Student: A phenylalanine on a loop stands out in this mostly helical site on the target, a VapC family toxin from a Bacteroidota type II toxin-antitoxin system.

The target sequence is: MGQRFLMDSNVLIDFVAQTIPEKGFLYVQNIIDNEFLIPTVVKIEVLGFNGNFPELMSKMREFVSLATLLPLEDLVVDETINLRRNSKRIKLGDAIIAATALVHQLVLITRNTQDFKNIPGLSFINAHEL

The starting nanobody, our first parent sequence, is: DVQLVESGGGLVQAGGSLRLSCAASGFSFRYSNMYWGRQAPGKGREWVSFIFSVLDLKAYASSVKGRFTISRDNAKNTLYLQMNNLKPEDTALYYCAKATGLDLGAYSSWGQGTQVTVSS

Structure prediction before any mutation:
Amino acid sequence: MGQRFLMDSNVLIDFVAQTIPEKGFLYVQNIIDNEFLIPTVVKIEVLGFNGNFPELMSKMREFVSLATLLPLEDLVVDETINLRRNSKRIKLGDAIIAATALVHQLVLITRNTQDFKNIPGLSFINAHEL
Amino acid sequence: DVQLVESGGGLVQAGGSLRLSCAASGFSFRYSNMYWGRQAPGKGREWVSFIFSVLDLKAYASSVKGRFTISRDNAKNTLYLQMNNLKPEDTALYYCAKATGLDLGAYSSWGQGTQVTVSS
Repeated sequence: MGQRFLMDSNVLIDFVAQTIPEKGFLYVQNIIDNEFLIPTVVKIEVLGFNGNFPELMSKMREFVSLATLLPLEDLVVDETINLRRNSKRIKLGDAIIAATALVHQLVLITRNTQDFKNIPGLSFINAHEL
Repeated sequence: DVQLVESGGGLVQAGGSLRLSCAASGFSFRYSNMYWGRQAPGKGREWVSFIFSVLDLKAYASSVKGRFTISRDNAKNTLYLQMNNLKPEDTALYYCAKATGLDLGAYSSWGQGTQVTVSS
């Protein structure tokens, strides 16, 4: 029984843009090929920006549709509230991502490890630095 | 260093065809998103076509859609632009570029370009 992973927005964007160094790119590709999990907030963040060309947004929606969406359910909401109460500076989106990873016992793949380093029990990997 | 060398330009009559090539070196071509741009005399640069591998996306500017086809050969590290039914308005310096994100243009590494001139 291997580790299970949760993908942050910055990793998905950099994966599609092919700006992750090759070792990390292949690491992320293997995760996506086996089990592609994202929290609801990541779908919103990835698809919620206004790009210059509609074909890119259509393809991004198709790509994201391959993911299993982990919803903002009551357990995740409760943990998000706990994280927000215990940290002055954690942004709401990051708190939801971290709470999802904690509730589902997932390792978070993210480039912004500084945003998550002080969250007890959270495991994370920076694919850009592999 | 990223190196991009365009070729295949020239003088062609309206309605004719050209195939542009872009030889790439100094980076992982197969794991890079690529595009063609052009610059007509006295005009700004405009994107023409791009190819994203992870998204399996080929896209074209409306002015060239249906006439131009972008492709790549990862074994030869070469990007192509097949240009059919050329018009005088297609006259420009054509350059290939390595995309550095999802935002095309400002931060791309560009080649020196190949001139395409379409006579009426």

How does the binder meet the site?

Tutor: Numbering sequentially along each chain, that phenylalanine is target F53, touched by binder F50 and L104. Other binder residues gather around target V16 and Q18. All structures and binding effects here are model predictions, so experiments might show something different.

Student: Binder L57, in CDR2, rests against target E55, L56 and K59. Does L57->E hurt binding?

Tutor: Yes, it is predicted to hurt, and no reliable bound arrangement emerges. Glutamate probably gives up leucine's nonpolar packing while bringing a like charge near target E55.

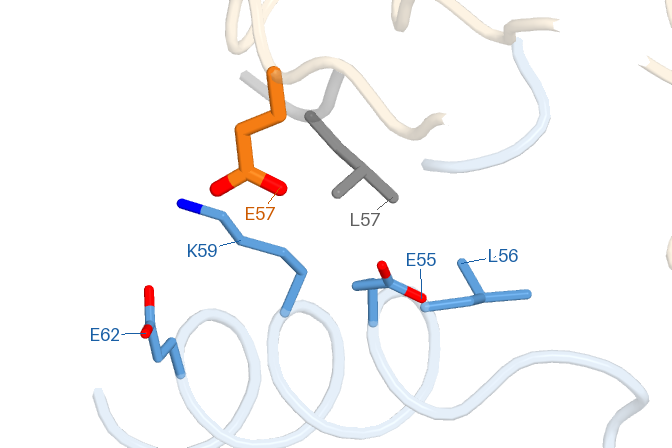
L57->E is overlaid on the parent's pose, with the old side chain gray, the new one orange, and target E55, L56, K59 and E62 blue. Throughout, dashed lines are the polar contacts of just the one model drawn; the text follows the consensus of the predictions, so the two can differ.

Student: In CDR1, binder N33 hydrogen-bonds to the backbone of target V16 and touches Q18. Is N33->F a gain, a loss or neutral?

Tutor: A predicted loss, with the binder's placement uncertain. A phenyl ring cannot make that hydrogen bond and may be too bulky here.

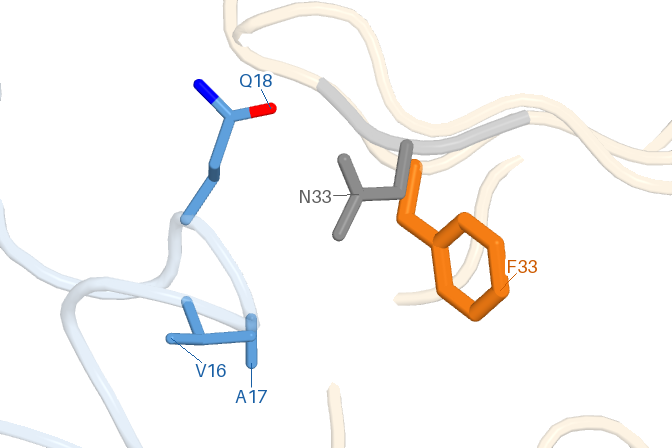
N33->F is overlaid on the parent's pose beside target V16, A17 and Q18.

Student: Binder S32 in CDR1 grazes target Q18, and binder A59 in CDR2 grazes target E55. What is the verdict on S32->T/A59->R: tighter, looser or the same?

Tutor: Looser, by prediction, with no dependable contacts to inspect. The long arginine might crowd the interface, but neither mutation can be blamed separately.

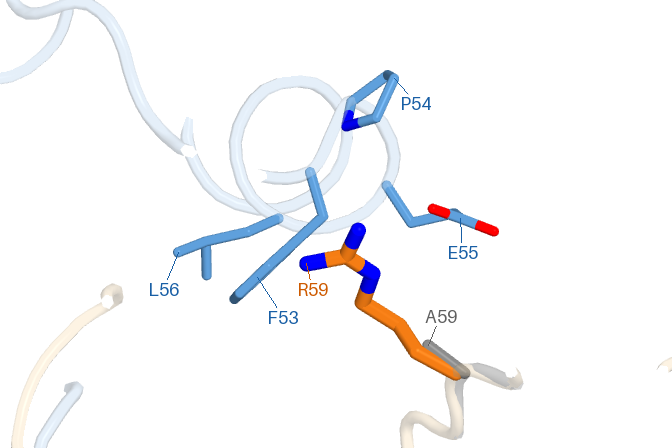
A59->R is overlaid on the parent's pose near target F53, P54, E55 and L56.

Student: In CDR3, binder G101 lightly brushes target A17 and T19, while binder L102 lies against target V16, A17 and L56. Is G101->A/L102->G likely to be harmful?

Tutor: Yes, harm is expected, and the modelled complex is unreliable. Removing leucine's nonpolar side chain is a plausible cause, though moving the glycine could also reshape the loop.

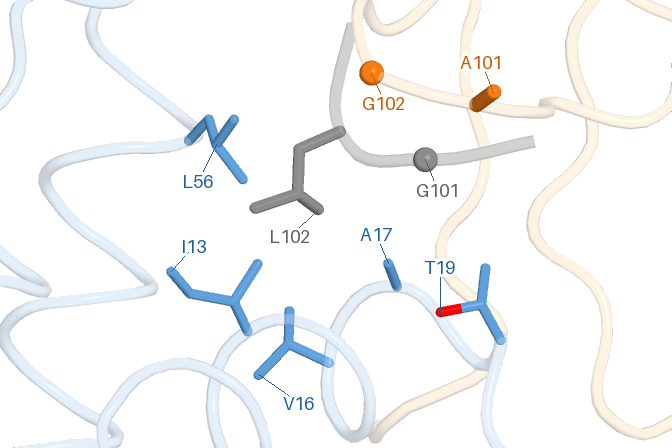
G101->A/L102->G is overlaid on the parent's pose near target V16, A17, T19 and L56.

Student: Back at binder L57, beside target E55, L56 and K59, does L57->K hurt?

Tutor: Yes, computed binding suffers, and the binder has no clear placement. Since both charges fare worse, the position probably needs nonpolar contact with the carbon portions of those target side chains.

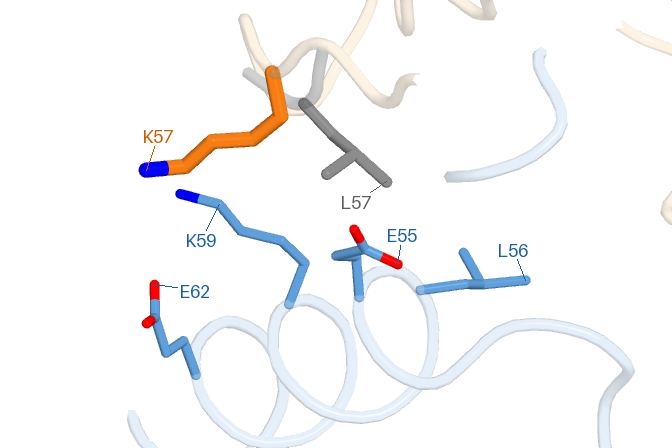
L57->K is overlaid on the parent's pose beside target E55, L56 and K59.

Student: How would you label N33->H, at the binder residue that bonds to target V16's backbone?

Tutor: A loss in the predictions, without a trustworthy structure. Histidine can form hydrogen bonds, but its ring may not reproduce asparagine's fit.

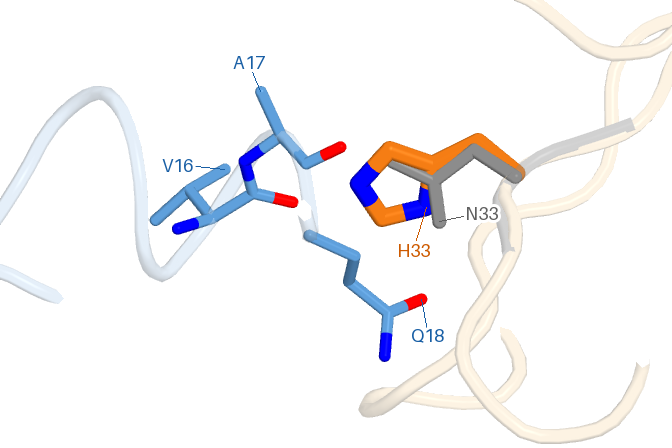
N33->H is overlaid on the parent's pose beside target V16, A17 and Q18.

Student: Binder Y31, in CDR1, leans on target E22 and F25. Is Y31->Q tighter, looser or the same?

Tutor: Predicted to be looser. Glutamine's contacts are uncertain, but it presumably cannot replace an aromatic ring against target F25.

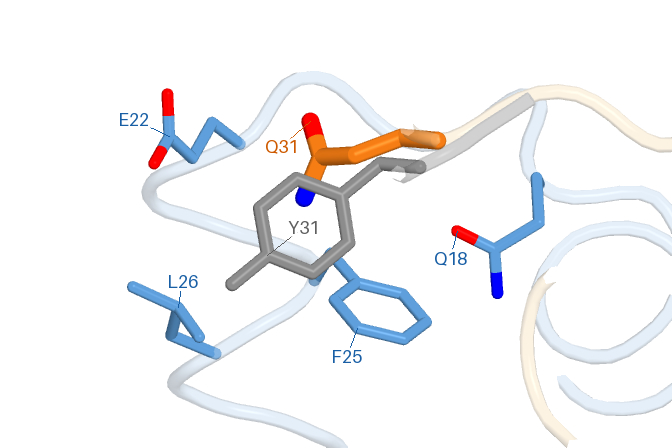
Y31->Q is shown with target Q18, E22, F25 and L26.

Student: Binder V54, in CDR2, nestles among target F15, V16, Q18 and F25. Is V54->T likely to do harm?

Tutor: Yes, the model suggests so, and gives no convincing complex. Threonine has nearly valine's shape, so the likely cost is placing a hydroxyl in a largely hydrophobic patch.

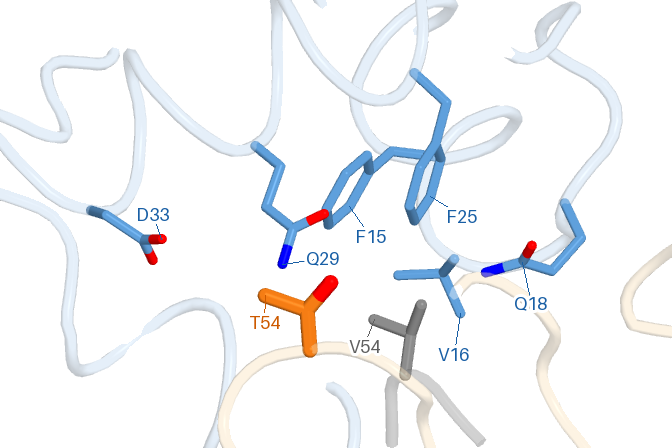
V54->T is shown among target F15, V16, Q18 and F25.

Student: Does N33->M hurt, replacing the binder's asparagine beside target V16 and Q18 with a flexible chain?

Tutor: Yes, predicted binding weakens, and the arrangement is left in doubt. Flexibility apparently cannot make up for the missing amide and its backbone hydrogen bond.

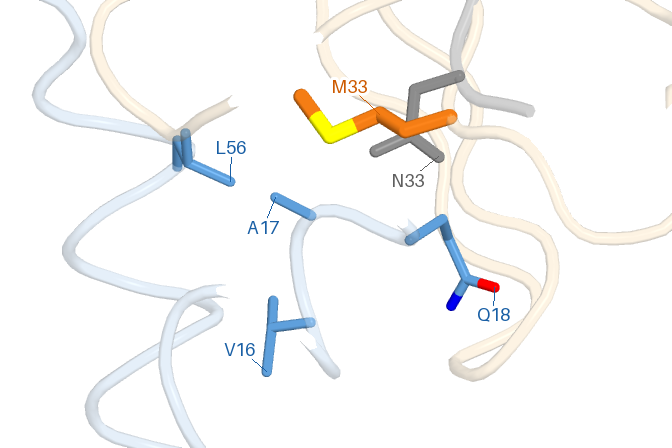
N33->M is shown with target V16, A17, Q18 and L56.

Student: Binder D56, in CDR2, only skims target K59. Gain, loss or neutral for D56->Y?

Tutor: A computed loss, with no settled binding geometry. So slight an original contact does not explain the result.

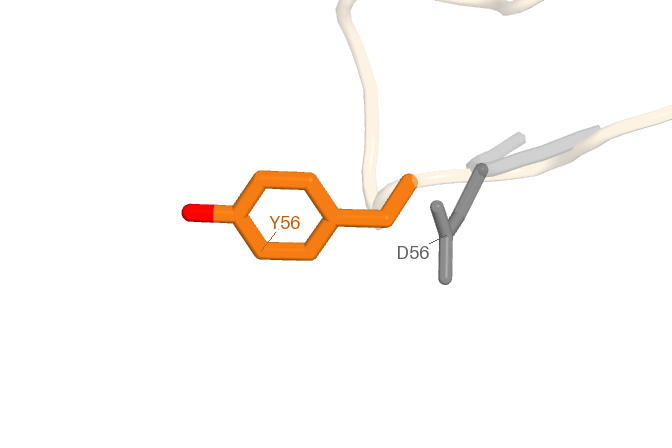
D56->Y is shown with no target residue close enough to draw.

Student: Binder N33 bonds to target V16's backbone, and binder S53, in CDR2, hydrogen-bonds to target Q18. What is your verdict on N33->L/S53->D?

Tutor: Looser in the model, and the new contacts cannot be read reliably. Leucine lacks the amide, and aspartate may suit target Q18 poorly, but their effects are not separated.

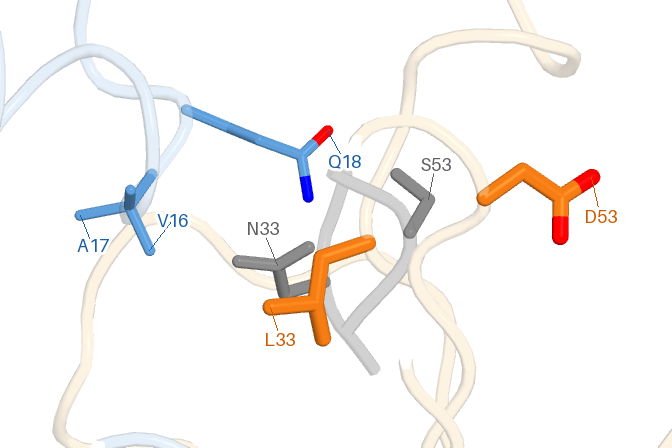
N33->L/S53->D is shown with target V16, A17 and Q18.

Student: Is Y31->H likely to be harmful, changing the binder's ring against target E22 and F25?

Tutor: No, it is predicted to be about neutral. Histidine makes only glancing contact with target Q18 and F25. Given the glutamine result, a ring may be what matters, though these light contacts hardly establish that. The parent sequence keeps Y31 and is still the starting one.

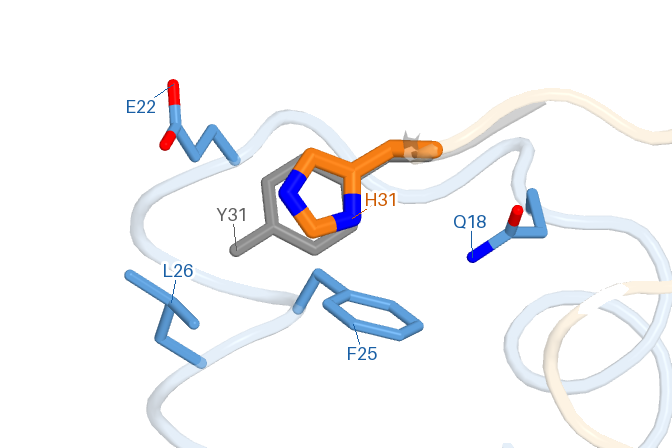
Y31->H is shown with target Q18, E22, F25 and L26.

Student: Binder V54 sits against target F15, V16, Q18 and F25, and binder T100, in CDR3, just reaches target T19. Does V54->L/T100->Q hurt?

Tutor: Yes, it is expected to hurt, and no credible placement results. Leucine may be too large for valine's space, although the glutamine could also be responsible.

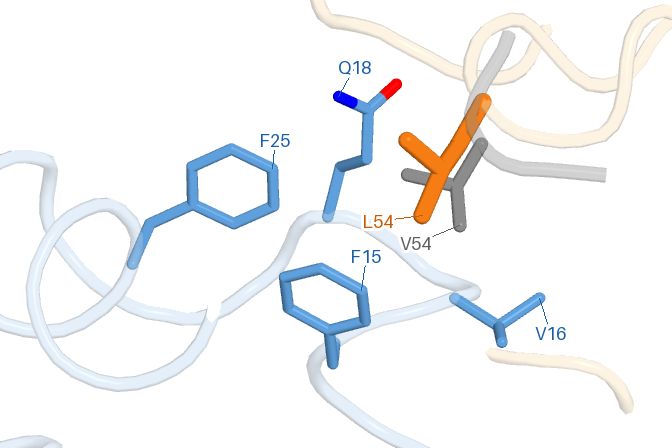
V54->L is shown among target F15, V16, Q18 and F25.

Student: Binder F50, in CDR2, contacts target F53. Would you label F50->W a gain, a loss or neutral?

Tutor: A predicted gain. Tryptophan keeps that contact, and binder F52 now meets target F53 too. The broader ring probably helps form a fuller aromatic cradle around it. This variant becomes the parent sequence.

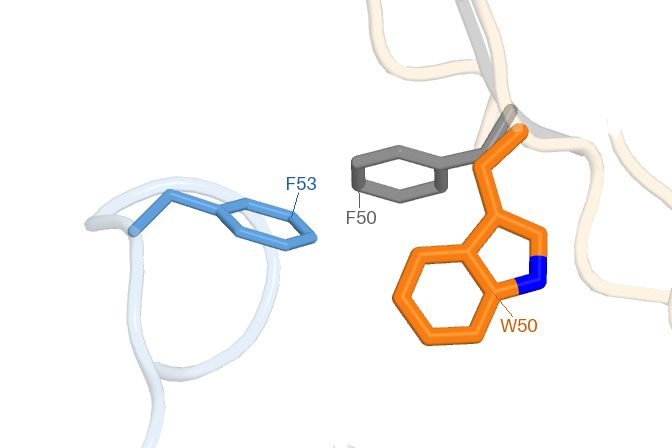
F50->W is shown beside target F53.

Student: In this parent sequence, binder S53 only brushes target Q18. Is S53->T tighter, looser or the same?

Tutor: Tighter, as modelled. Threonine hydrogen-bonds to target Q18, while binder V54 loses its packing against that residue. The added methyl may hold the hydroxyl in a useful orientation. T53 joins W50 in the parent sequence.

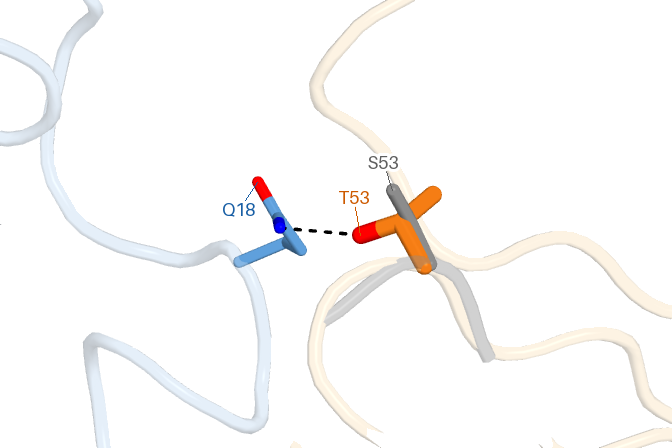
S53->T is shown beside target Q18.

Student: Binder S28, in CDR1, has a faint contact with target E22, as binder D103, in CDR3, does with target N52. Is S28->T/D103->E likely to be harmful?

Tutor: No, it is predicted to be beneficial. Binder T28 hydrogen-bonds to target E22, while binder E103 has no consistent partner on the target. The new bond is a plausible reason, but neither mutation appears alone, so the credit belongs to the pair. Both are carried forward.

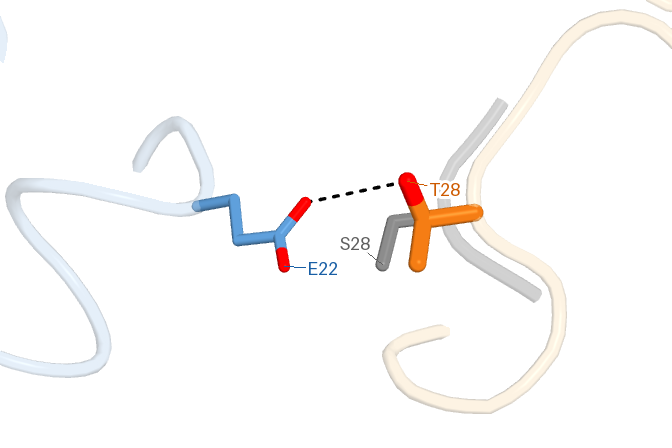
S28->T is shown beside target E22.

Student: Which variant ranks best overall?

Tutor: The one carrying S28->T/F50->W/S53->T/D103->E. Its predicted binding is far better than the starting sequence's, with moderate confidence in the modelled interface.

Its sequence is: DVQLVESGGGLVQAGGSLRLSCAASGFTFRYSNMYWGRQAPGKGREWVSWIFTVLDLKAYASSVKGRFTISRDNAKNTLYLQMNNLKPEDTALYYCAKATGLELGAYSSWGQGTQVTVSS

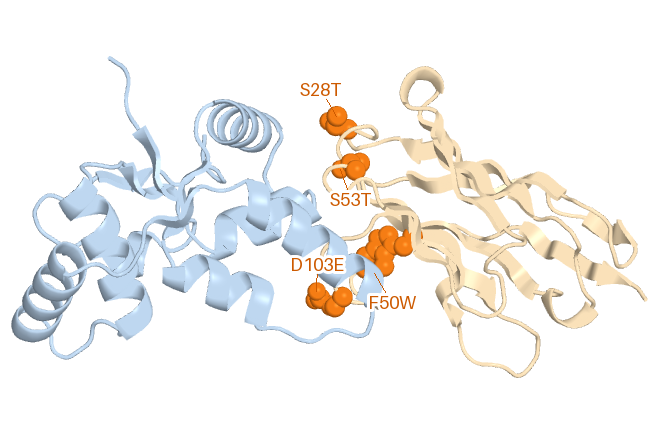
The whole complex is shown with the target pale blue, the binder pale orange, and the side chains changed by S28->T/F50->W/S53->T/D103->E as orange spheres.

Student: What does this target want from a binder, then?

Tutor: The predictions favor aromatic and nonpolar side chains around target F53, supplied by binder W47, W50, F52, A59 and L104, with tryptophan preferred to phenylalanine at position 50. They also favor hydrophobic cover for target V16, from binder V54, L55 and L102, and leucine at binder position 57 against target E55 and K59. At binder position 31, tyrosine or histidine serves near target F25.

The favored polar contacts mostly come from compact side chains. Binder N33 bonds to the backbone of target V16 and A17, binder T53 to target Q18, and binder T28 to target E22. The binder's framework K65 adds a salt bridge to target E55, though no variant probes its worth.

Student: And what should a design avoid?

Tutor: On the binder, the predictions disfavor either charge at 57, a hydroxyl at 54, glutamine at 31, tyrosine at 56, and bulkier or nonpolar replacements for N33. Arginine at 59, aspartate at 53, leucine at 54 and glycine at 102 are suspect too, but each appears only alongside another mutation.